Q: The target is a nucleoside 2-deoxyribosyltransferase-like protein from Dikarya, and the binder is a 90-residue minibinder. How does the starting design sit on it?

Target: MDSQQPIEMPIHSDGTAPEPSVEETQQHAGEILCREFKAPEEVVVRGKSVFLAGSIEMGKARNWQEELKNKLLNVPCTIINPRRVDFGGDWVQEMSDPKLYQQVTWELDWLNNVDVIAMNFERDTKAPISLLELGLYAATGKMVVCCPVGFYRRGNVQIVCQRYGIPIFTELPDMVGEVVHRLTH

Starting design: PTSGEKAERIREAVDWLGENPNLSDAQVERAFAELRKNFEPTDRGLLGVLDAFKFFGLALMDIPDPAEQRAIVARARAMVKSRTDEVLAQ

Structure prediction before any mutation:
Amino acid sequence: MDSQQPIEMPIHSDGTAPEPSVEETQQHAGEILCREFKAPEEVVVRGKSVFLAGSIEMGKARNWQEELKNKLLNVPCTIINPRRVDFGGDWVQEMSDPKLYQQVTWELDWLNNVDVIAMNFERDTKAPISLLELGLYAATGKMVVCCPVGFYRRGNVQIVCQRYGIPIFTELPDMVGEVVHRLTH
Amino acid sequence: PTSGEKAERIREAVDWLGENPNLSDAQVERAFAELRKNFEPTDRGLLGVLDAFKFFGLALMDIPDPAEQRAIVARARAMVKSRTDEVLAQ
Repeated sequence: MDSQQPIEMPIHSDGTAPEPSVEETQQHAGEILCREFKAPEEVVVRGKSVFLAGSIEMGKARNWQEELKNKLLNVPCTIINPRRVDFGGDWVQEMSDPKLYQQVTWELDWLNNVDVIAMNFERDTKAPISLLELGLYAATGKMVVCCPVGFYRRGNVQIVCQRYGIPIFTELPDMVGEVVHRLTH
Repeated sequence: PTSGEKAERIREAVDWLGENPNLSDAQVERAFAELRKNFEPTDRGLLGVLDAFKFFGLALMDIPDPAEQRAIVARARAMVKSRTDEVLAQ
């Protein structure tokens, strides 16, 4: 159906929240600066892109992706968010399930093609796939990591980040500045 | 060994984790250490995948449901293949 490569296609996305949380309202000439696409939407990249990797736990982890998105609304970027409302409901956890297959291939395609991977671990999660993703993409130069005190593999995450020069933060708000820097330079 | 042979050894290690669902931390660590002997410091992309192998293997053994483990391994196999193919294409 669509191209397997990230091809920029013009679409209009109304990703703007109805109430901005800060005085930094969008006063630029009516232009939408930040666009979010959630799996499995067809992504049209404008500007630099960021993939929101990390703890989801089938929707049980707090929705840190929404928190980060809300901090990026005035940044010209494309957000690629694998977290979706209907994730895992009645899906069969096998490759033969077409919804699972679509989700996984969407995630792999965008991890390979984004400019920034912003990865956040939630303390009460095991996150085996996120730990795998950390190693798989550690040498790419595009990762930014937040890993809180008390995450059960925090030491391992810290060592990988140190080895590969990955900026690592303890609390999600502290990561935002580095993510914004990478999206705008 | 060639970069292709190194990538294949990593993919074989993912299969091995799936075939051995009850490994101890020491067994996972030993397997990582043995596998790592075949790599050079200049293999930075593949060394990142090796670091992931250890962390993933340790986390996988903490998942008590065998069906969940199989699903996670199937997903990991696809991800490792995709990433190693990309590293080799560079």

A: It leans mainly on its third and fourth helices. Helix 3 lays V49, F55 and F56 against a largely nonpolar target surface that includes P128, L132, L136 and V160, while the binder's D51 and D62 form salt bridges with target R163 and R153. On helix 4, M79 nestles among target L108, I129, L132, E133 and L136, and R75 pairs with target E107. Every structure and outcome here is computed, and none is measured.

Q: The first step is A52G. What happens?

A: It is predicted to stabilize the complex and becomes the incumbent, the design on which further mutations are made. In helix 3, A52 rests against target G135, whereas glycine only brushes target L131, L132, G135 and L136. Elsewhere, binder V80 reaches target L132, D62 meets target Y152, and L58 trades packing against target R153 for a backbone hydrogen bond. Glycine usually costs a helix some stability, but losing the methyl group may let this one settle closer to the target.

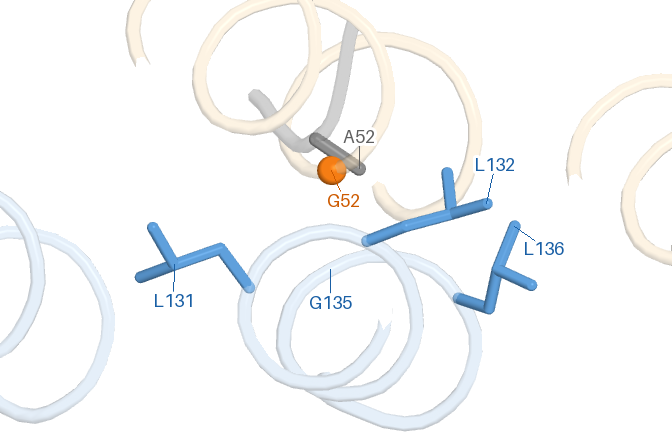
A52G beside target L131, L132, G135 and L136, with the old side chain gray, the new one orange and target residues blue. The close-ups each come from a single predicted structure, whose polar contacts are dashed; the text goes by what most predictions agree on, which may be fewer bonds.

Q: What about G52I/A78V?

A: The pair comes out behind in the prediction, so G52 stays. Isoleucine presses on target L132, G135 and L136, and V78 in helix 4 adds target V104 to the existing M95 contact. More contact need not mean a better fit: a branched side chain at 52 may hold the helices apart, though A78V could share the blame.

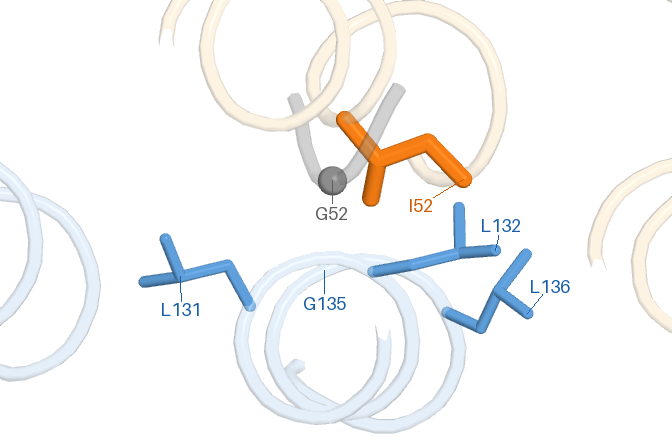
G52I with target L131, L132, G135 and L136.

Q: How does D62K/I72L fare?

A: The calculation favors it, and both mutations join the incumbent. In helix 3, position 62 gives up target Y152 and the salt bridge with R153, and the lysine lies against target K126, near the like charge of R153. In helix 4, L72 touches target P128 and I129, as isoleucine does. Binder R44 gains contact with target Y164 and F53 with target L132, while the binder's D51 and L58 lose hydrogen bonds. The charges do not explain the gain; altered packing might, but neither mutation can be credited alone.

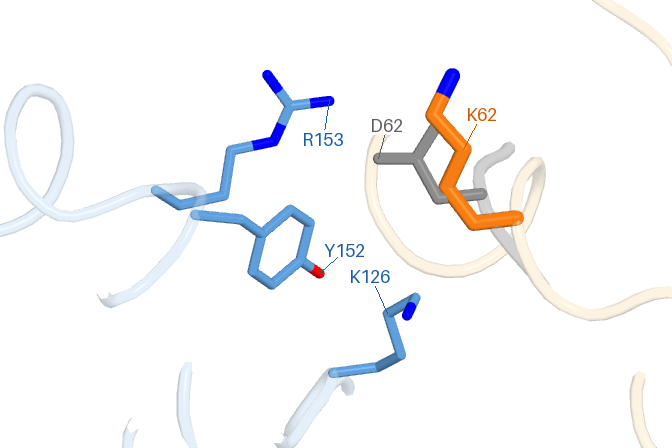
D62K with target K126, Y152 and R153.

Q: And G45D/G48E?

A: This variant is far less likely to bind, by the model, and is dropped. Both sites are in helix 3. G45 grazes target A139, while aspartate finds no lasting partner. G48 makes a backbone hydrogen bond to target Y164; glutamate loses it and only skims target G135, L136, A139 and Y164. Binder R44 also loses its hold on that tyrosine. Probably this close, uncharged patch has little room for carboxylates and cannot repay the cost of stripping their water.

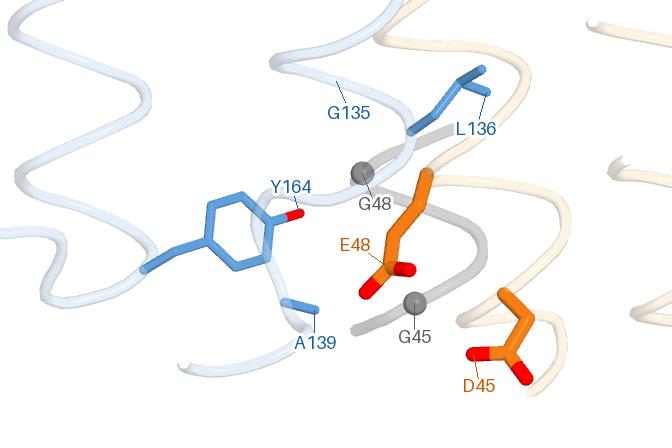
G48E and G45D with target G135, L136, A139 and Y164.

Q: What does G48L/D51E do?

A: It is predicted to destabilize the complex, so the incumbent stands. E51 keeps the salt bridge with target R163. L48 rests on target Y164, but the backbone hydrogen bonds from binder positions 48 and 44 to that tyrosine disappear. Both a charged and a nonpolar replacement for G48 accompany a setback, which suggests that size matters, although neither comes alone.

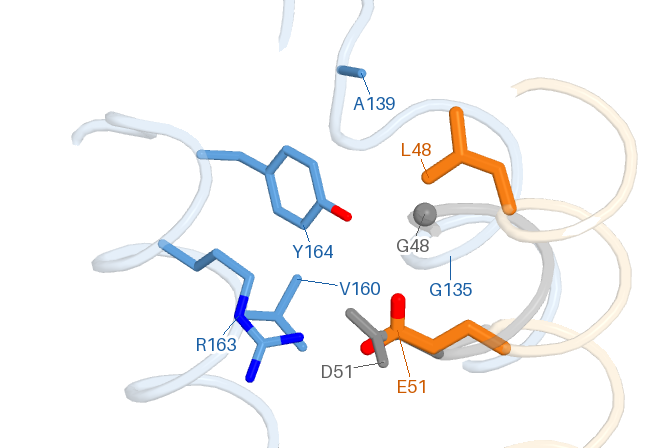
G48L and D51E with target G135, A139, V160, R163 and Y164.

Q: Where does F53V/F55L land?

A: It comes out ahead in the prediction and becomes the incumbent. Both helix 3 side chains shrink. V53 largely withdraws from target L132, while L55 keeps target N156 and V160 and adds L131 and L134. Target Y164 now hydrogen-bonds with binder D51 and the L47 backbone instead of the R44 backbone. Leucine may fit this hollow better than a flat ring, or removing bulk at 53 may help the helix seat.

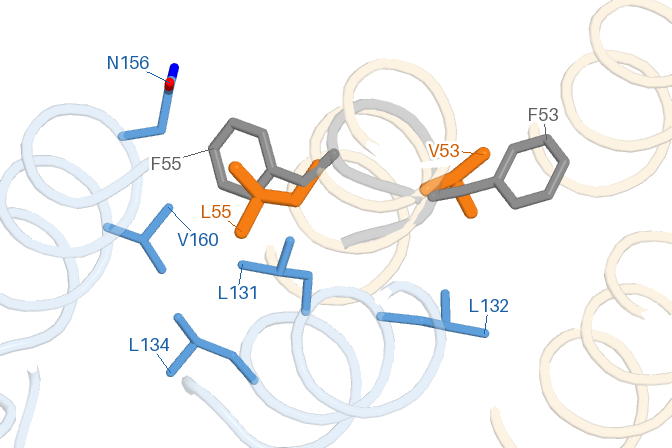
F55L and F53V with target L131, L132, L134, N156 and V160.

Q: What is the effect of V49F?

A: The prediction is about level, and V49 stays. Either side chain rests on target L136, while the backbone hydrogen bond to target Y164 shifts from binder L47 to R44. The larger ring seems tolerated but finds no new partner.

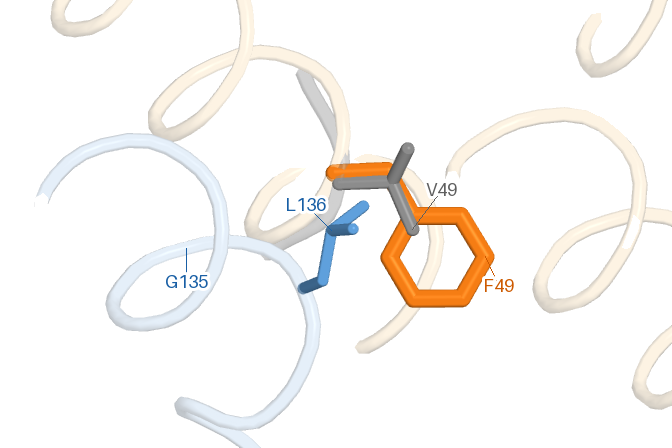
V49F with target G135 and L136.

Q: How about V80M/E86S, in helix 4?

A: It ranks about the same and is not kept. V80 sits against target L132, whereas methionine just grazes target L136. Serine gives up the hydrogen bond and packing between E86 and target N112. Neither original contact appears decisive.

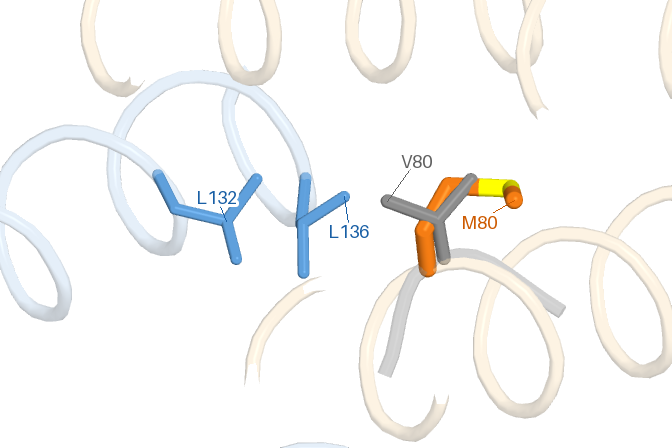
V80M with target L132 and L136.

Q: And E29S/F56I?

A: The calculation has no clear preference, so the incumbent holds. In helix 2, serine loses the hydrogen bond from E29 to target N156. I56 covers target P128 and L132 as phenylalanine does, suggesting that this contact needs no aromatic ring.

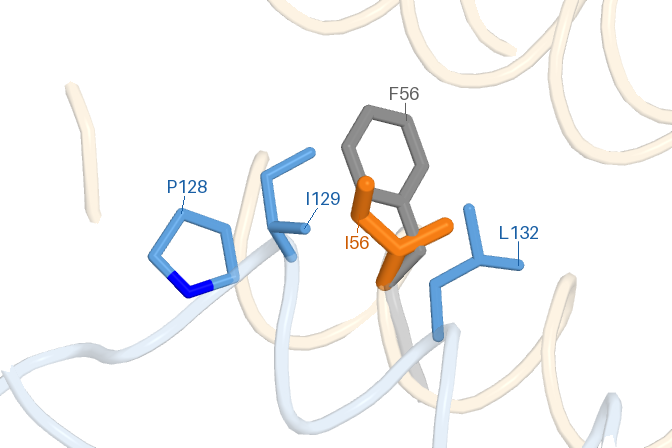
F56I with target P128, I129 and L132.

Q: What comes of L55G/L58F?

A: It is about as likely to bind, by the model, and is set aside. Glycine loses target L134 and V160 and retains only a light touch on L131 and N156. A helical turn away, F58 lies against target R153 and N156, without the backbone hydrogen bond L58 makes to that arginine. The ring may offset the lost leucine, or position 55 may matter less than its contacts imply.

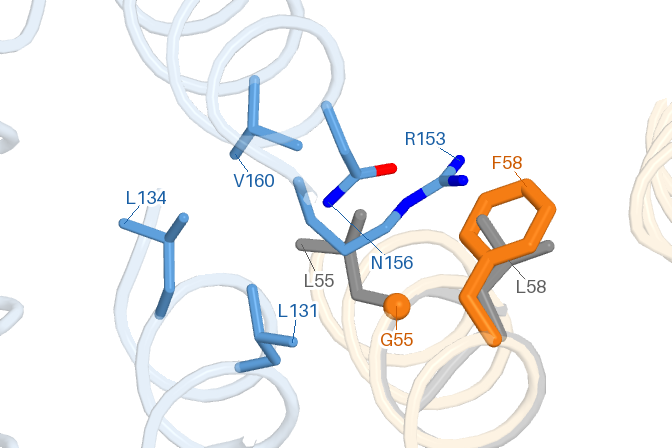
L55G and L58F with target L131, L134, R153, N156 and V160.

Q: How does V49A/A71S compare?

A: It comes out roughly even, leaving the incumbent in place. Alanine reduces the packing on target L136 to a glancing contact with G135 and L136. In helix 4, S71 stays against target Q93 and adds a hydrogen bond to its backbone. A small loss and a small gain may cancel.

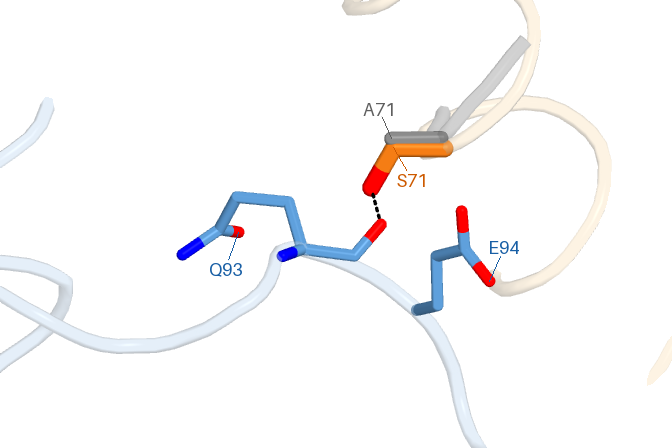
A71S with target Q93 and E94.

Q: What happens with D25T/I63V?

A: Predicted stability hardly moves, and neither is kept. In helix 2, the salt bridge from D25 to target R153 becomes a hydrogen bond from threonine. The shorter loop residue V63 nearly loses target K126, and binder L58 loses its backbone hydrogen bond. These contacts seem to have some slack.

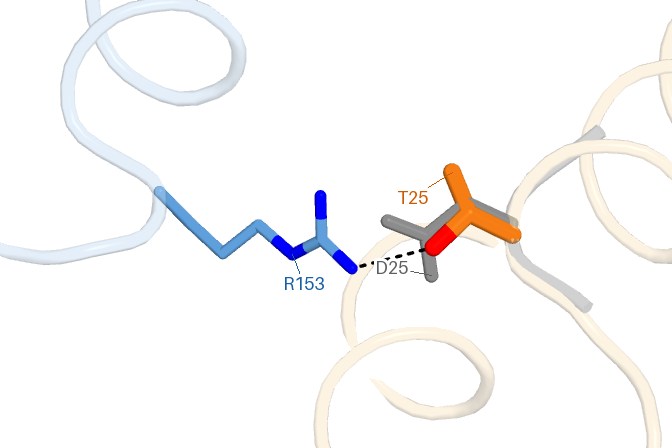
D25T with target R153.

Q: And L55V on its own?

A: The model rates it much like the incumbent, which keeps L55. Valine holds target L131 and N156 but no longer reaches L134 or V160. Since this mutation comes alone, it suggests that filling the whole hollow is unnecessary.

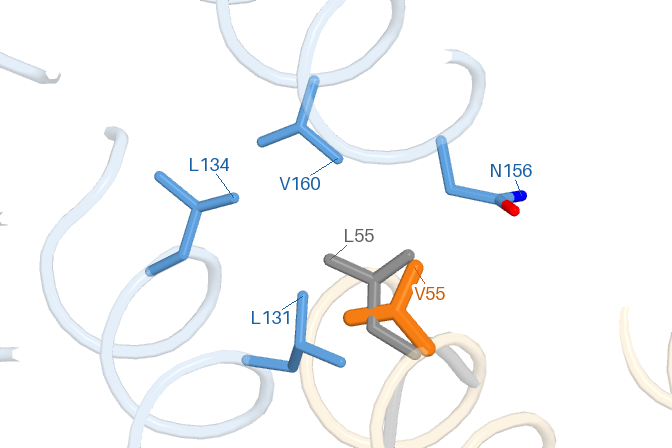
L55V with target L131, L134, N156 and V160.

Q: What does the D15E/D85E step give?

A: The prediction is essentially unchanged, as is the incumbent. Position 15 in helix 1 and position 85 in helix 4 have no persistent contact with the target before or after, and both keep their charge.

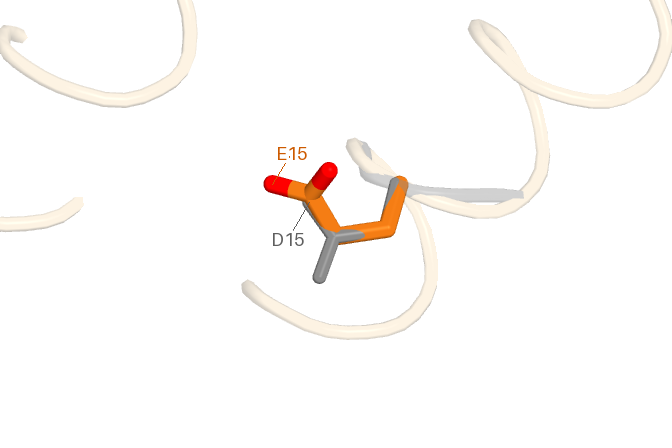
D15E, with no target residue close enough to be drawn.

Q: How does R83T fare?

A: It is neither favored nor disfavored, so R83 remains. From helix 4, arginine lies against target L136 and Y137 and hydrogen-bonds to the L136 backbone. Threonine keeps only the packing on L136. Perhaps the extra contacts just repay the cost of ordering a long, flexible side chain.

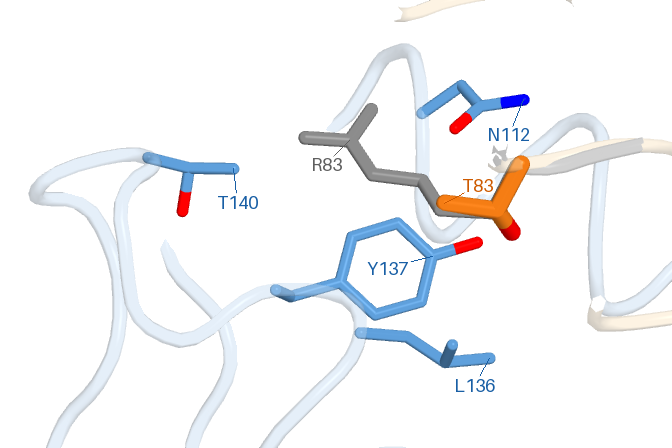
R83T with target N112, L136, Y137 and T140.

Q: What about F56D/E86H?

A: It is about level in the prediction and is not adopted. D56 keeps target L132 but loses P128, H86 touches target N112 without the hydrogen bond, and binder K62 gains target Y152. A carboxylate beside a leucine would normally be costly, and the contacts do not explain why it is tolerated.

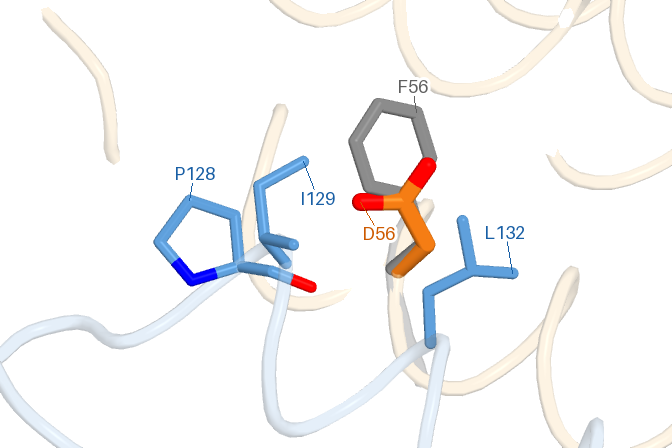
F56D with target P128, I129 and L132.

Q: And L58V/A71S?

A: The calculation sees little difference, and the incumbent stays. V58 preserves both the packing and the backbone hydrogen bond with target R153. S71 again bonds to the backbone of target Q93, with no evident benefit in either pairing, perhaps because water serves its hydroxyl equally well.

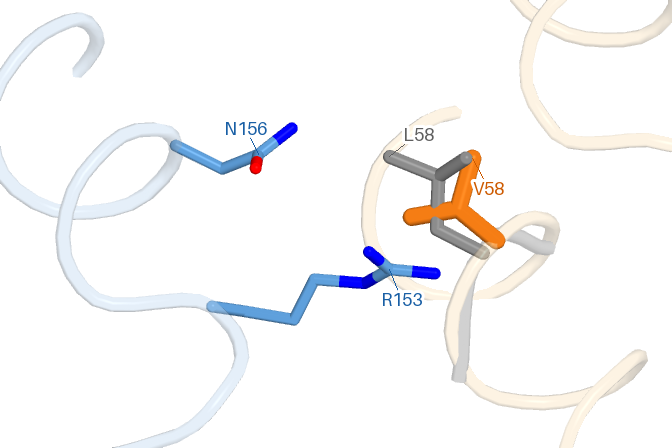
L58V with target R153 and N156.

Q: Where does R36M/E86F land?

A: It roughly ties in the prediction and is not carried forward. In helix 2, R36 lies against target R163 despite their like charges; methionine removes that repulsion but also most of the contact. F86 rests on target N112 without glutamate's hydrogen bond, and binder L58 loses its packing on target R153. Any electrostatic relief may be small or offset by these losses.

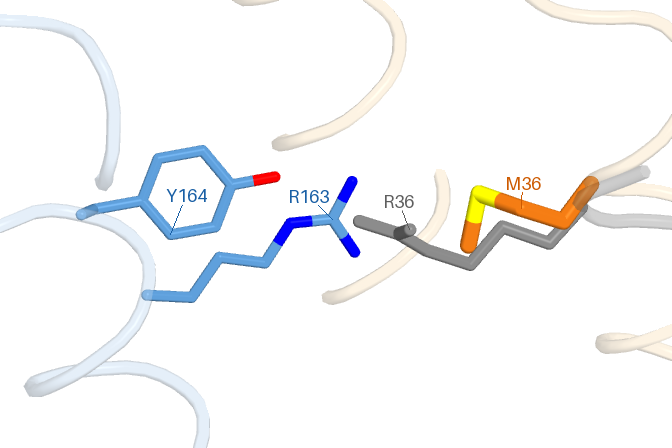
R36M with target R163 and Y164.

Q: Which design is best overall?

A: The one carrying A52G/F53V/F55L/D62K/I72L. It comes out far ahead of the start in the prediction, and its interface is modelled with confidence.

Final design: PTSGEKAERIREAVDWLGENPNLSDAQVERAFAELRKNFEPTDRGLLGVLDGVKLFGLALMKIPDPAEQRALVARARAMVKSRTDEVLAQ

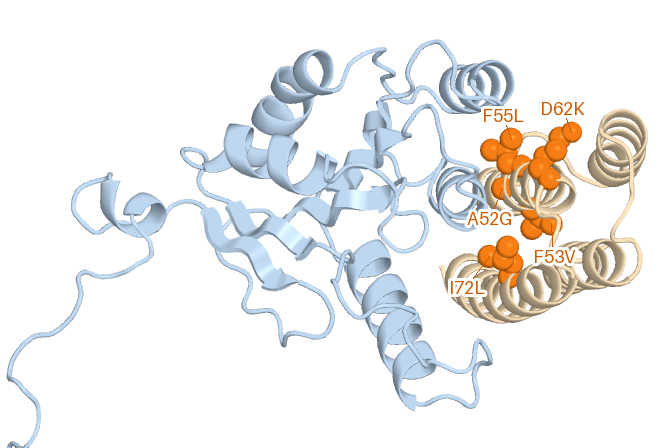
The whole final complex, with the target pale blue, the binder pale orange and side chains that differ from the start as orange spheres.

Q: What does this target want from a binder?

A: The predictions favor a helix 3 that stays small where it passes target G135, L136 and Y164, with glycine at binder positions 45, 48 and 52. Only at 52 is that preference isolated. They also favor V53 with L55 over the phenylalanines, and K62 with L72, each as a pair.

Much of the remaining modelled interface is nonpolar: binder L72 on target P128 and I129, and M79 among target L108, I129, L132 and L136. Salt bridges flank it, from an acidic residue at binder 51 to target R163 and from binder R75 to target E107. M79 and R75 are never varied, so their importance is inferred from contacts alone. Binder positions 49, 55, 56, 58, 83 and 86 accept varied side chains in the combinations tried.

What the predictions argue against is bulk or negative charge along the binder's glycine-lined face, even where a larger side chain adds contacts.